# Nanobody mutations at a helix-and-strand site on a putative quinol monooxygenase

A helical arginine, with a long stem for packing and a charged tip for hydrogen bonding, marked this site on a putative quinol monooxygenase from Streptosporangiales. Acidic residues, leucines and stretches of strand made up much of the rest. All structures and outcomes described here were computed predictions, not measurements.

Target sequence: MLIVIGTGRPLPERREEFLRAAQAMAEATRGDAGCLSYGFLGSIDDDTVVSLEVWTDRAALDAHLEHPHTRDFLSHAARLTDGTSDLAVYDAHRTDHPAQSADAG

Starting nanobody: QVQLQESGGGLVQAGGSLRLSCAVSGSKHRIFTMGWYRQAPGKQREFVASINILGGTKYRDSVKGRFTISRDNAKNTVYLQMNSLKPEDTAVYYCNAADFPSLGSGGGGGYWGQGTQVTVSS

The two are predicted to dock like this:
Amino acid sequence: MLIVIGTGRPLPERREEFLRAAQAMAEATRGDAGCLSYGFLGSIDDDTVVSLEVWTDRAALDAHLEHPHTRDFLSHAARLTDGTSDLAVYDAHRTDHPAQSADAG
Amino acid sequence: QVQLQESGGGLVQAGGSLRLSCAVSGSKHRIFTMGWYRQAPGKQREFVASINILGGTKYRDSVKGRFTISRDNAKNTVYLQMNSLKPEDTAVYYCNAADFPSLGSGGGGGYWGQGTQVTVSS
């Protein structure tokens, strides 16, 4: 299971446009194969927007990154932010939900 | 196997410009982060610039405003445009590419080029 955390700072004058694009992206992405969760969150402390994503495996994430809606959003969002966007990917296992994967062997 | 091919290094006078290129081939996975490090003789390898799949960039403070990193996802190629070069920029420049899953655990990424020499004369 993969956890993906994205961050971005919309330009102040483009923030509404960014949020609309992000909402449309999240709606489209929830239909992607292997998407377990996808959403955008606002930071309390500043104007940072955070994506929080959960994917079944690497193949699902790779396929998502090739979808036209993803490519279009990433290109569009890059023009609406201040160039400080970041992405982190974690290989994860839910400890409160016993692993059903083969790696329990 | 993942291979990184660097080009564009050379000798240039101070105040000049160079453009480095690095093409990545053989990756089974999408390359999330590409970047450049450099190493001068007798010094540790140091970070220069990186660009992630979101287009987000990071720069070493000493090069910010002079160097610009970019990527062409269709060609799996990263570029470093180096303007207003100074003698202290003299180093071997190494291309770096990080594929998944090393992004959250690997520090500096998983794959390295052989390096290209940049020499800035005063």

Numbering ran sequentially along each chain, without an antibody scheme. Initially, the binder's CDR1 reached the target helix from Arg58 to Glu66, CDR2 followed target Gly83 to Leu87, and CDR3 met target Arg58 and Val89. Each variant was made from the template, the best design up to that point.

Variant 1. Were the binder to take on p.Phe32Leu + p.Phe100Val + p.Pro101Glu, the prediction was that binding would improve. Leu32 only grazed target Leu65 and Leu87, where phenylalanine had packed broadly. Val100 kept the backbone hydrogen bond and packing with target Arg58, trading Leu2 and Val89 for Leu61, while Glu101 had no lasting partner. Smaller side chains may have seated the loops better, although binder Arg30 lost its salt bridge to target Glu66. All three were carried forward, their separate effects unknown.

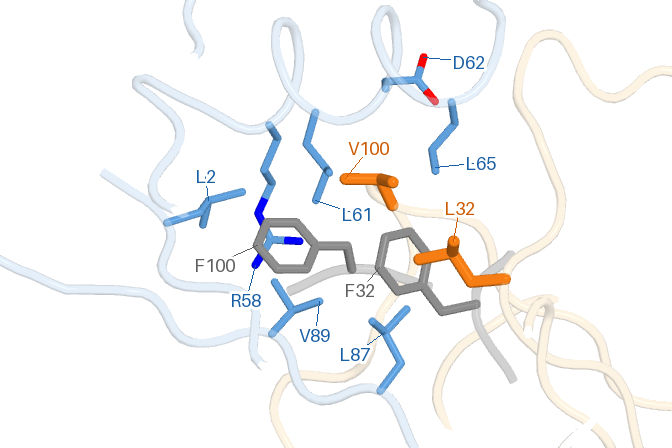
p.Phe100Val + p.Phe32Leu near target Arg58, Leu61 and Leu87, with old side chains gray, new ones orange and target residues blue. Throughout, dashed lines are the polar contacts of just the one model drawn; the text goes by what most predictions agree on, which may be fewer bonds.

Variant 2. For this binder, p.Leu54Tyr + p.Gly56Pro was predicted to hinder binding severely. Leu54 had rested against target Ser85 and Leu87, and Gly56 had brushed target Gly83 and Ser85. The variant could not be placed reliably, so its contacts were unknown. Either the larger ring or a stiffened loop could have been responsible.

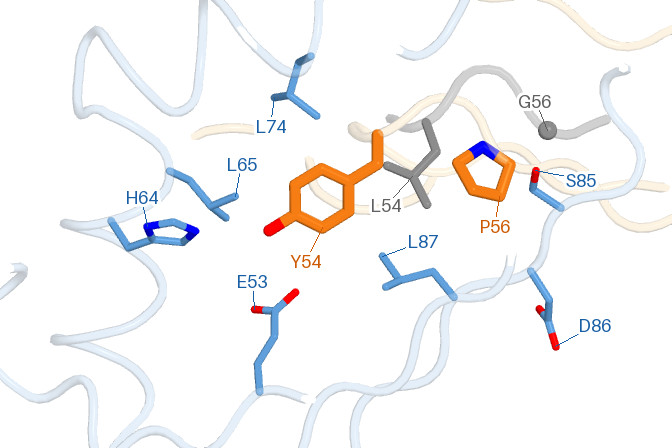
p.Leu54Tyr + p.Gly56Pro near target Leu74, Ser85 and Leu87.

Variant 3. p.Asn52Asp, compared with the template, was predicted to reduce affinity sharply. Asn52 had hydrogen-bonded to the backbone of target Ser85, and no dependable complex emerged without it. Aspartate lacks the amide's hydrogen-bond donor and would bring negative charge near target Asp86, both plausible costs.

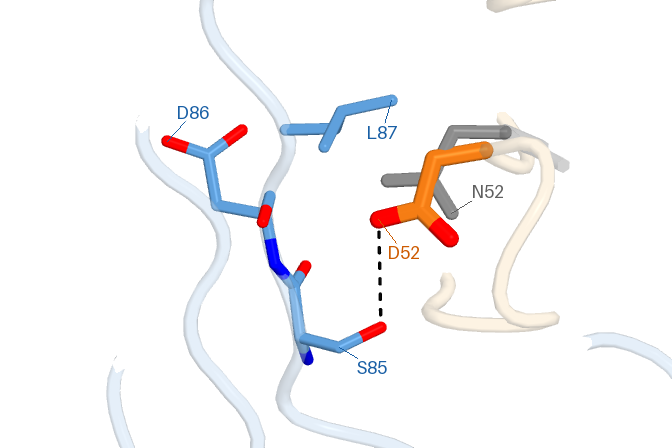
p.Asn52Asp beside target Ser85, Asp86 and Leu87.

Variant 4. The p.Leu54Phe + p.Gly56Leu + p.Thr57Asn variant was expected to lose much of its affinity. In the template, Leu54 packed on target Ser85 and Leu87, and Thr57 shared a backbone-to-backbone hydrogen bond with target Gly83. The new arrangement was uncertain, but bulk at binder positions 54 and 56 may have prevented that close approach.

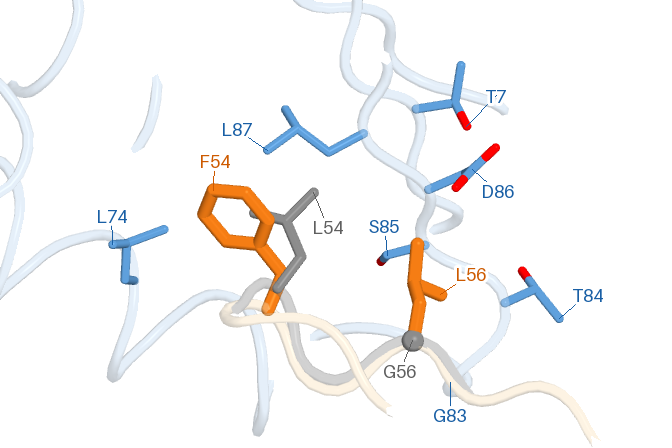
p.Leu54Phe + p.Gly56Leu, overlaid on the template's pose, near target Gly83, Ser85 and Leu87.

Variant 5. Were the binder to adopt p.Lys28His + p.His29Tyr + p.Ile53Tyr, the computed result would be a large loss of binding. Lys28 had lacked a stable contact, His29 had hydrogen-bonded to target Asp62, and Ile53 had leaned on target Leu74. No trustworthy placement was found. Crowding by Tyr53 was one possibility, though it was never tested alone.

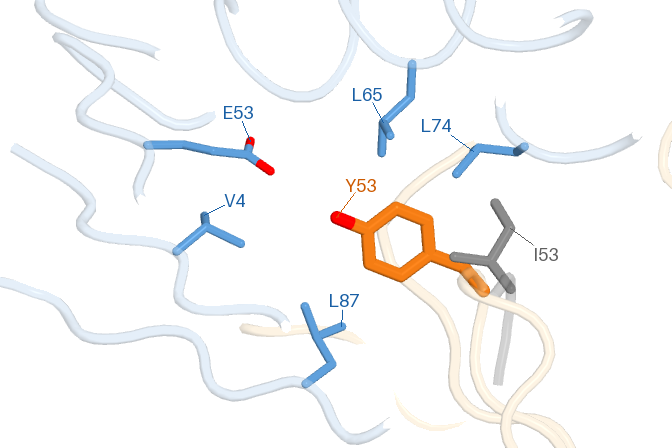
p.Ile53Tyr among target Leu65, Leu74 and Leu87.

Variant 6. For this binder, p.Leu54Tyr alone greatly hindered modelled binding. Leucine's packing on target Ser85 and Leu87 gave way to an unresolved interface. Tyrosine thus did harm without the proline of variant 2, probably because its long, rigid ring did not fit the space leucine occupied.

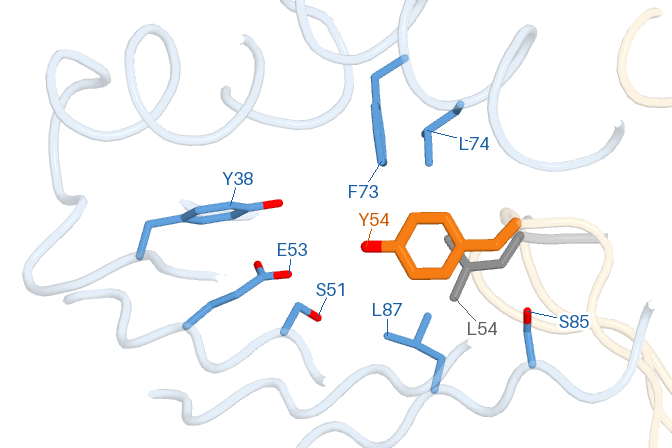
p.Leu54Tyr with target Phe73, Leu74, Ser85 and Leu87.

Variant 7. p.His29Trp + p.Leu103Tyr, compared with the template, was predicted to enhance affinity. Trp29 exchanged histidine's hydrogen bond to target Asp62 for broader packing across Arg58, Ala59 and Asp62. Tyr103 still lay on target Val89, but also hydrogen-bonded through its backbone to target Arg58 and through its hydroxyl to the backbone of target Leu87. Binder Arg30 regained its salt bridge to target Glu66 and gained a backbone hydrogen bond to Asp62, losing a bond to the Leu65 backbone. Both mutations entered the template.

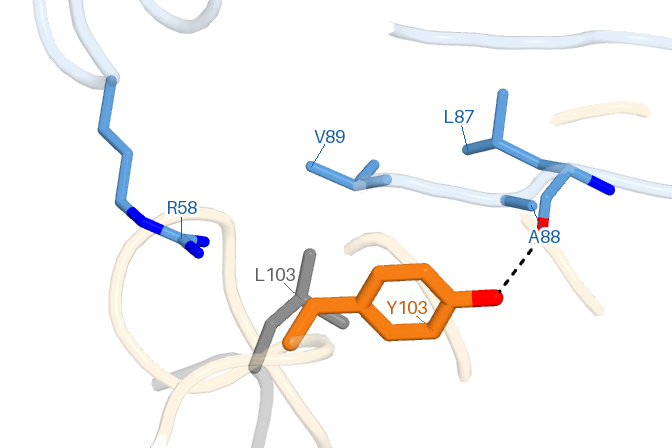
p.Leu103Tyr beside target Arg58, Leu87 and Val89.

Variant 8. The p.Arg30Pro + p.Leu32Phe + p.Glu101Ser variant was expected to lose affinity heavily. Arg30 had engaged target Asp62, Leu65 and Glu66, Leu32 had packed on target Leu87, and Glu101 had skimmed target Arg58. The variant had no credible docking position. Proline, lacking both a charge and a backbone NH, was a reasonable suspect.

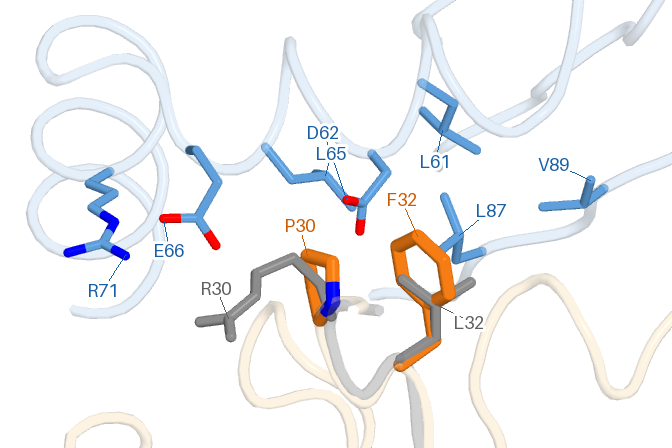
p.Arg30Pro + p.Leu32Phe, overlaid on the template's pose, near target Asp62, Glu66 and Leu87.

Variant 9. Were the binder to take on p.Tyr103Leu, the predicted result would be a loss of binding. Leucine still packed on target Val89, but the hydrogen bonds to target Arg58 and Leu87 disappeared, as did binder Val100's contact with target Asp62. This reversion isolated a benefit from Tyr103, likely its ability to hydrogen-bond as well as pack. Tyrosine stayed.

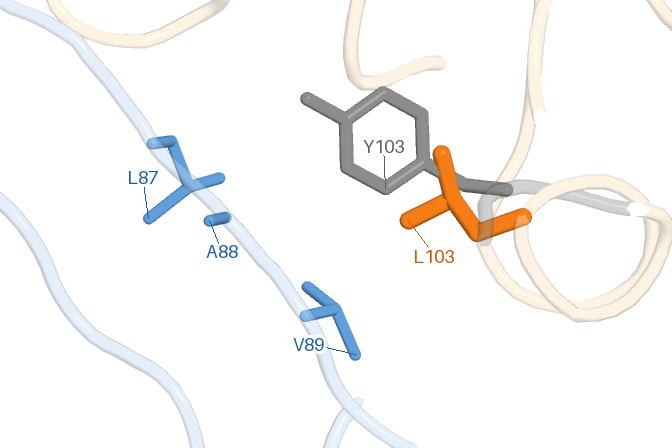
p.Tyr103Leu beside target Leu87, Ala88 and Val89.

Variant 10. For this binder, p.Leu32Phe + p.Val100Thr was computed to hinder binding strongly. Phe32 added packing on target Val89. Thr100 hydrogen-bonded to target Asp62 but gave up valine's backbone bond to Arg58 and its packing on Leu61 and Asp62. Binder Trp29 and Arg30 also lost contacts with that helix, suggesting that the additions came at the price of a looser overall grip.

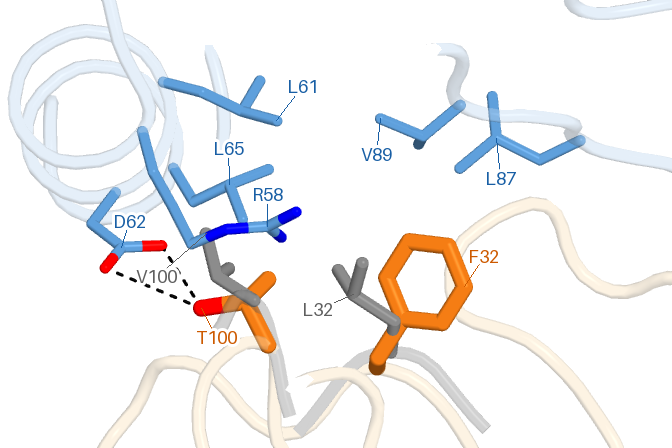
p.Val100Thr + p.Leu32Phe near target Arg58, Asp62, Leu87 and Val89.

Variant 11. p.Gly56Arg + p.Thr57Ser, compared with the template, was predicted to reduce affinity steeply. Gly56 had lightly touched target Gly83 and Ser85, next to binder Thr57's backbone bond with Gly83. The new contacts could not be established. Serine could in principle keep that bond, so replacing the small, flexible glycine seemed the likelier cause.

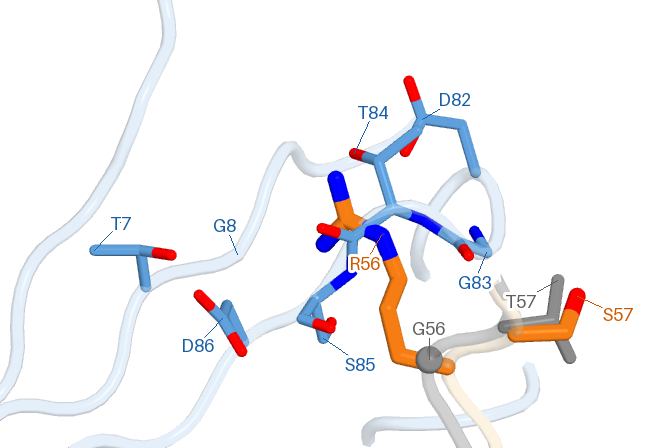
p.Gly56Arg + p.Thr57Ser, overlaid on the template's pose, near target Asp82, Gly83 and Ser85.

Variant 12. The p.Ile53Leu variant was expected to lose a great deal of affinity. Both isomers packed on target Leu74, so the local contact did not explain the result. Elsewhere, binder Trp29 left target Ala59, and binder Arg30 and Tyr103 lost their backbone bonds to target Asp62 and Arg58, respectively. Moving the side-chain branch may have shifted the whole binder.

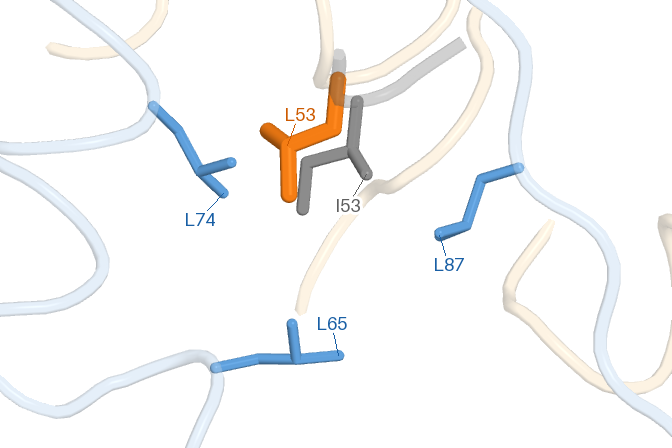
p.Ile53Leu among target Leu65, Leu74 and Leu87.

Variant 13. Were the binder to adopt p.Arg30Pro alone, the modelled result would be a severe loss of binding. No reliable complex was obtained. Proline could supply neither arginine's salt bridge to target Glu66 nor its backbone NH near target Asp62, and may also have bent CDR1. This mutation could therefore have accounted for variant 8 by itself.

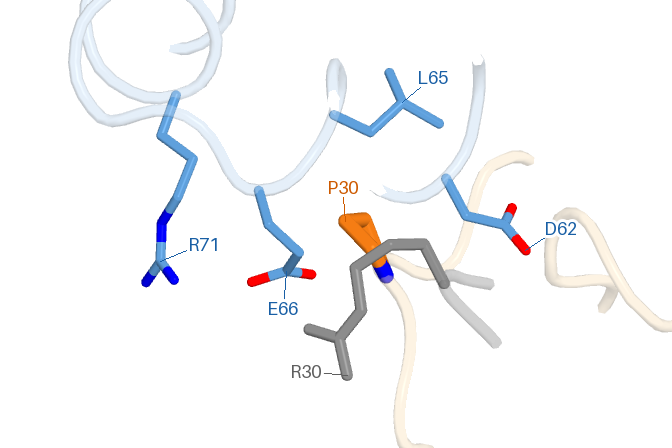
p.Arg30Pro near target Asp62, Leu65, Glu66 and Arg71.

Variant 14. For this binder, p.Ser102Thr was predicted to help binding. Neither residue made a persistent contact with the target, leaving the gain unexplained. Threonine's branched side chain may have steadied CDR3 between Val100 and Tyr103. The mutation joined the template.

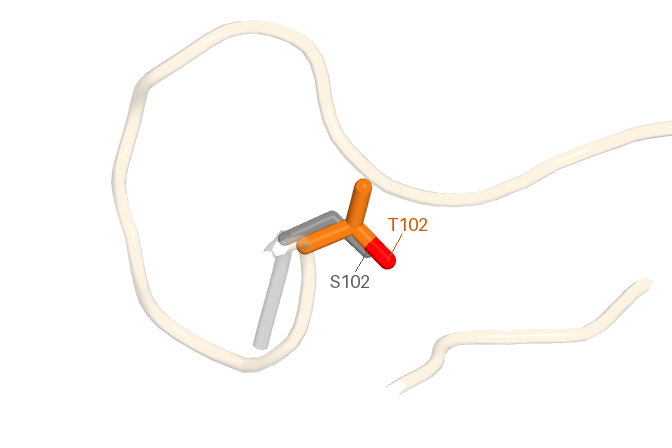
p.Ser102Thr, with no target residue close enough to be drawn.

Variant 15. p.Leu32Ile + p.Val100Asp, compared with the template, was predicted to reduce affinity drastically. Leu32 had contacted target Leu87, and Val100 had nestled against target Arg58, Leu61 and Asp62. The variant's position remained uncertain. A carboxylate beside target Leu61 and Asp62 might have cost more than pairing with Arg58 could repay, though Ile32 may also have contributed.

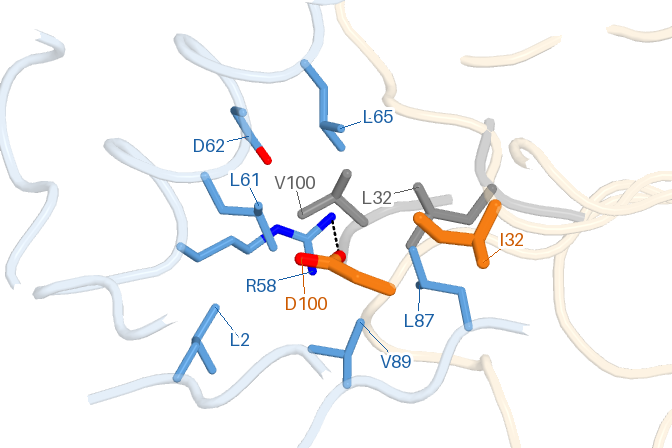
p.Val100Asp + p.Leu32Ile near target Arg58, Leu61, Asp62 and Leu87.

Variant 16. The p.Leu54Trp + p.Val100Pro + p.Tyr103Trp variant was expected to lose much of the template's affinity, and no convincing interface formed. Trp54 may have crowded target Ser85 to Leu87, consistent with the other aromatics tried there. Pro100 could have distorted the backbone that bonded to target Arg58, and Trp103 lacked the hydroxyl that had reached target Leu87.

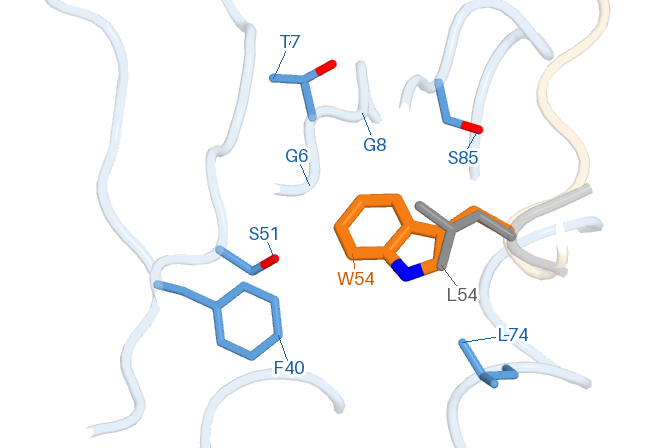
p.Leu54Trp near target Gly6, Thr7, Leu74 and Ser85.

Variant 17. Were the binder to take on p.Leu32Phe + p.Ile53Gln + p.Val100Ile, the predicted result would be a large loss of binding. Leu32 had packed on target Leu87, Ile53 on target Leu65 and Leu74, and Val100 on the target helix around Leu61. With no secure placement, the cause stayed open, but a polar amide and two enlarged side chains may have suited this leucine-rich surface poorly.

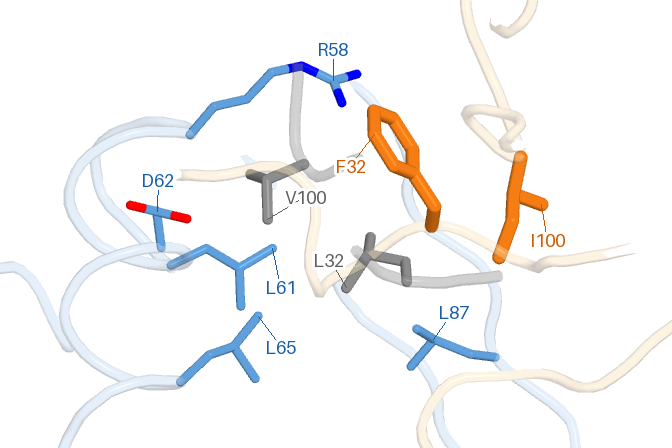
p.Val100Ile + p.Leu32Phe, overlaid on the template's pose, near target Arg58, Leu61 and Leu87.

The best design overall was variant 14, carrying p.His29Trp + p.Phe32Leu + p.Phe100Val + p.Pro101Glu + p.Ser102Thr + p.Leu103Tyr. It was predicted to bind far better than the starting nanobody, with moderate confidence in its interface.

Final sequence: QVQLQESGGGLVQAGGSLRLSCAVSGSKWRILTMGWYRQAPGKQREFVASINILGGTKYRDSVKGRFTISRDNAKNTVYLQMNSLKPEDTAVYYCNAADVETYGSGGGGGYWGQGTQVTVSS

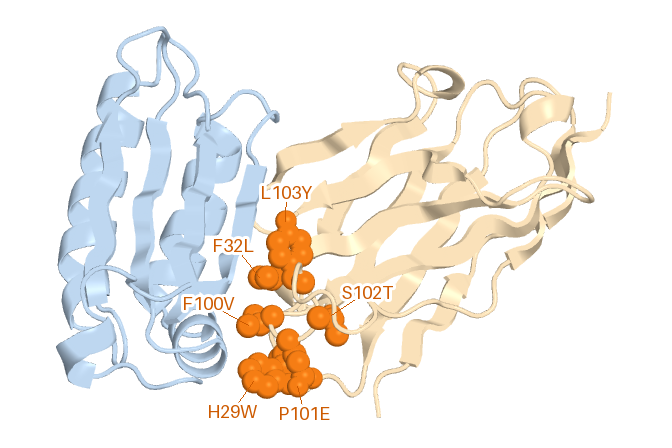
The final complex, with the target pale blue, the binder pale orange and side chains that differ from the start as orange spheres.

The predictions favored a binder that held the target's helix and strand together. On the helix, this meant an arginine at binder position 30 paired with target Glu66, and a compact, nonpolar Val100 with its backbone bonded to target Arg58. Binder Trp29 added aromatic packing, although neither it nor Val100 was assessed alone. Binder Tyr103 linked target Arg58 to the strand at Leu87 and Val89, and threonine was preferred next to it at 102. Against the target's leucines, the favored side chains were the aliphatic Leu32, Ile53 and Leu54. The neutral amide of binder Asn52 and the backbone of Thr57 supplied hydrogen bonds to the target's main chain.

The predictions argued against proline at binder position 30, aspartate at 52, aromatics at 54 and even leucine at 53. Replacing Gly56, Leu32 or Val100 also fared badly, though only ever alongside other mutations.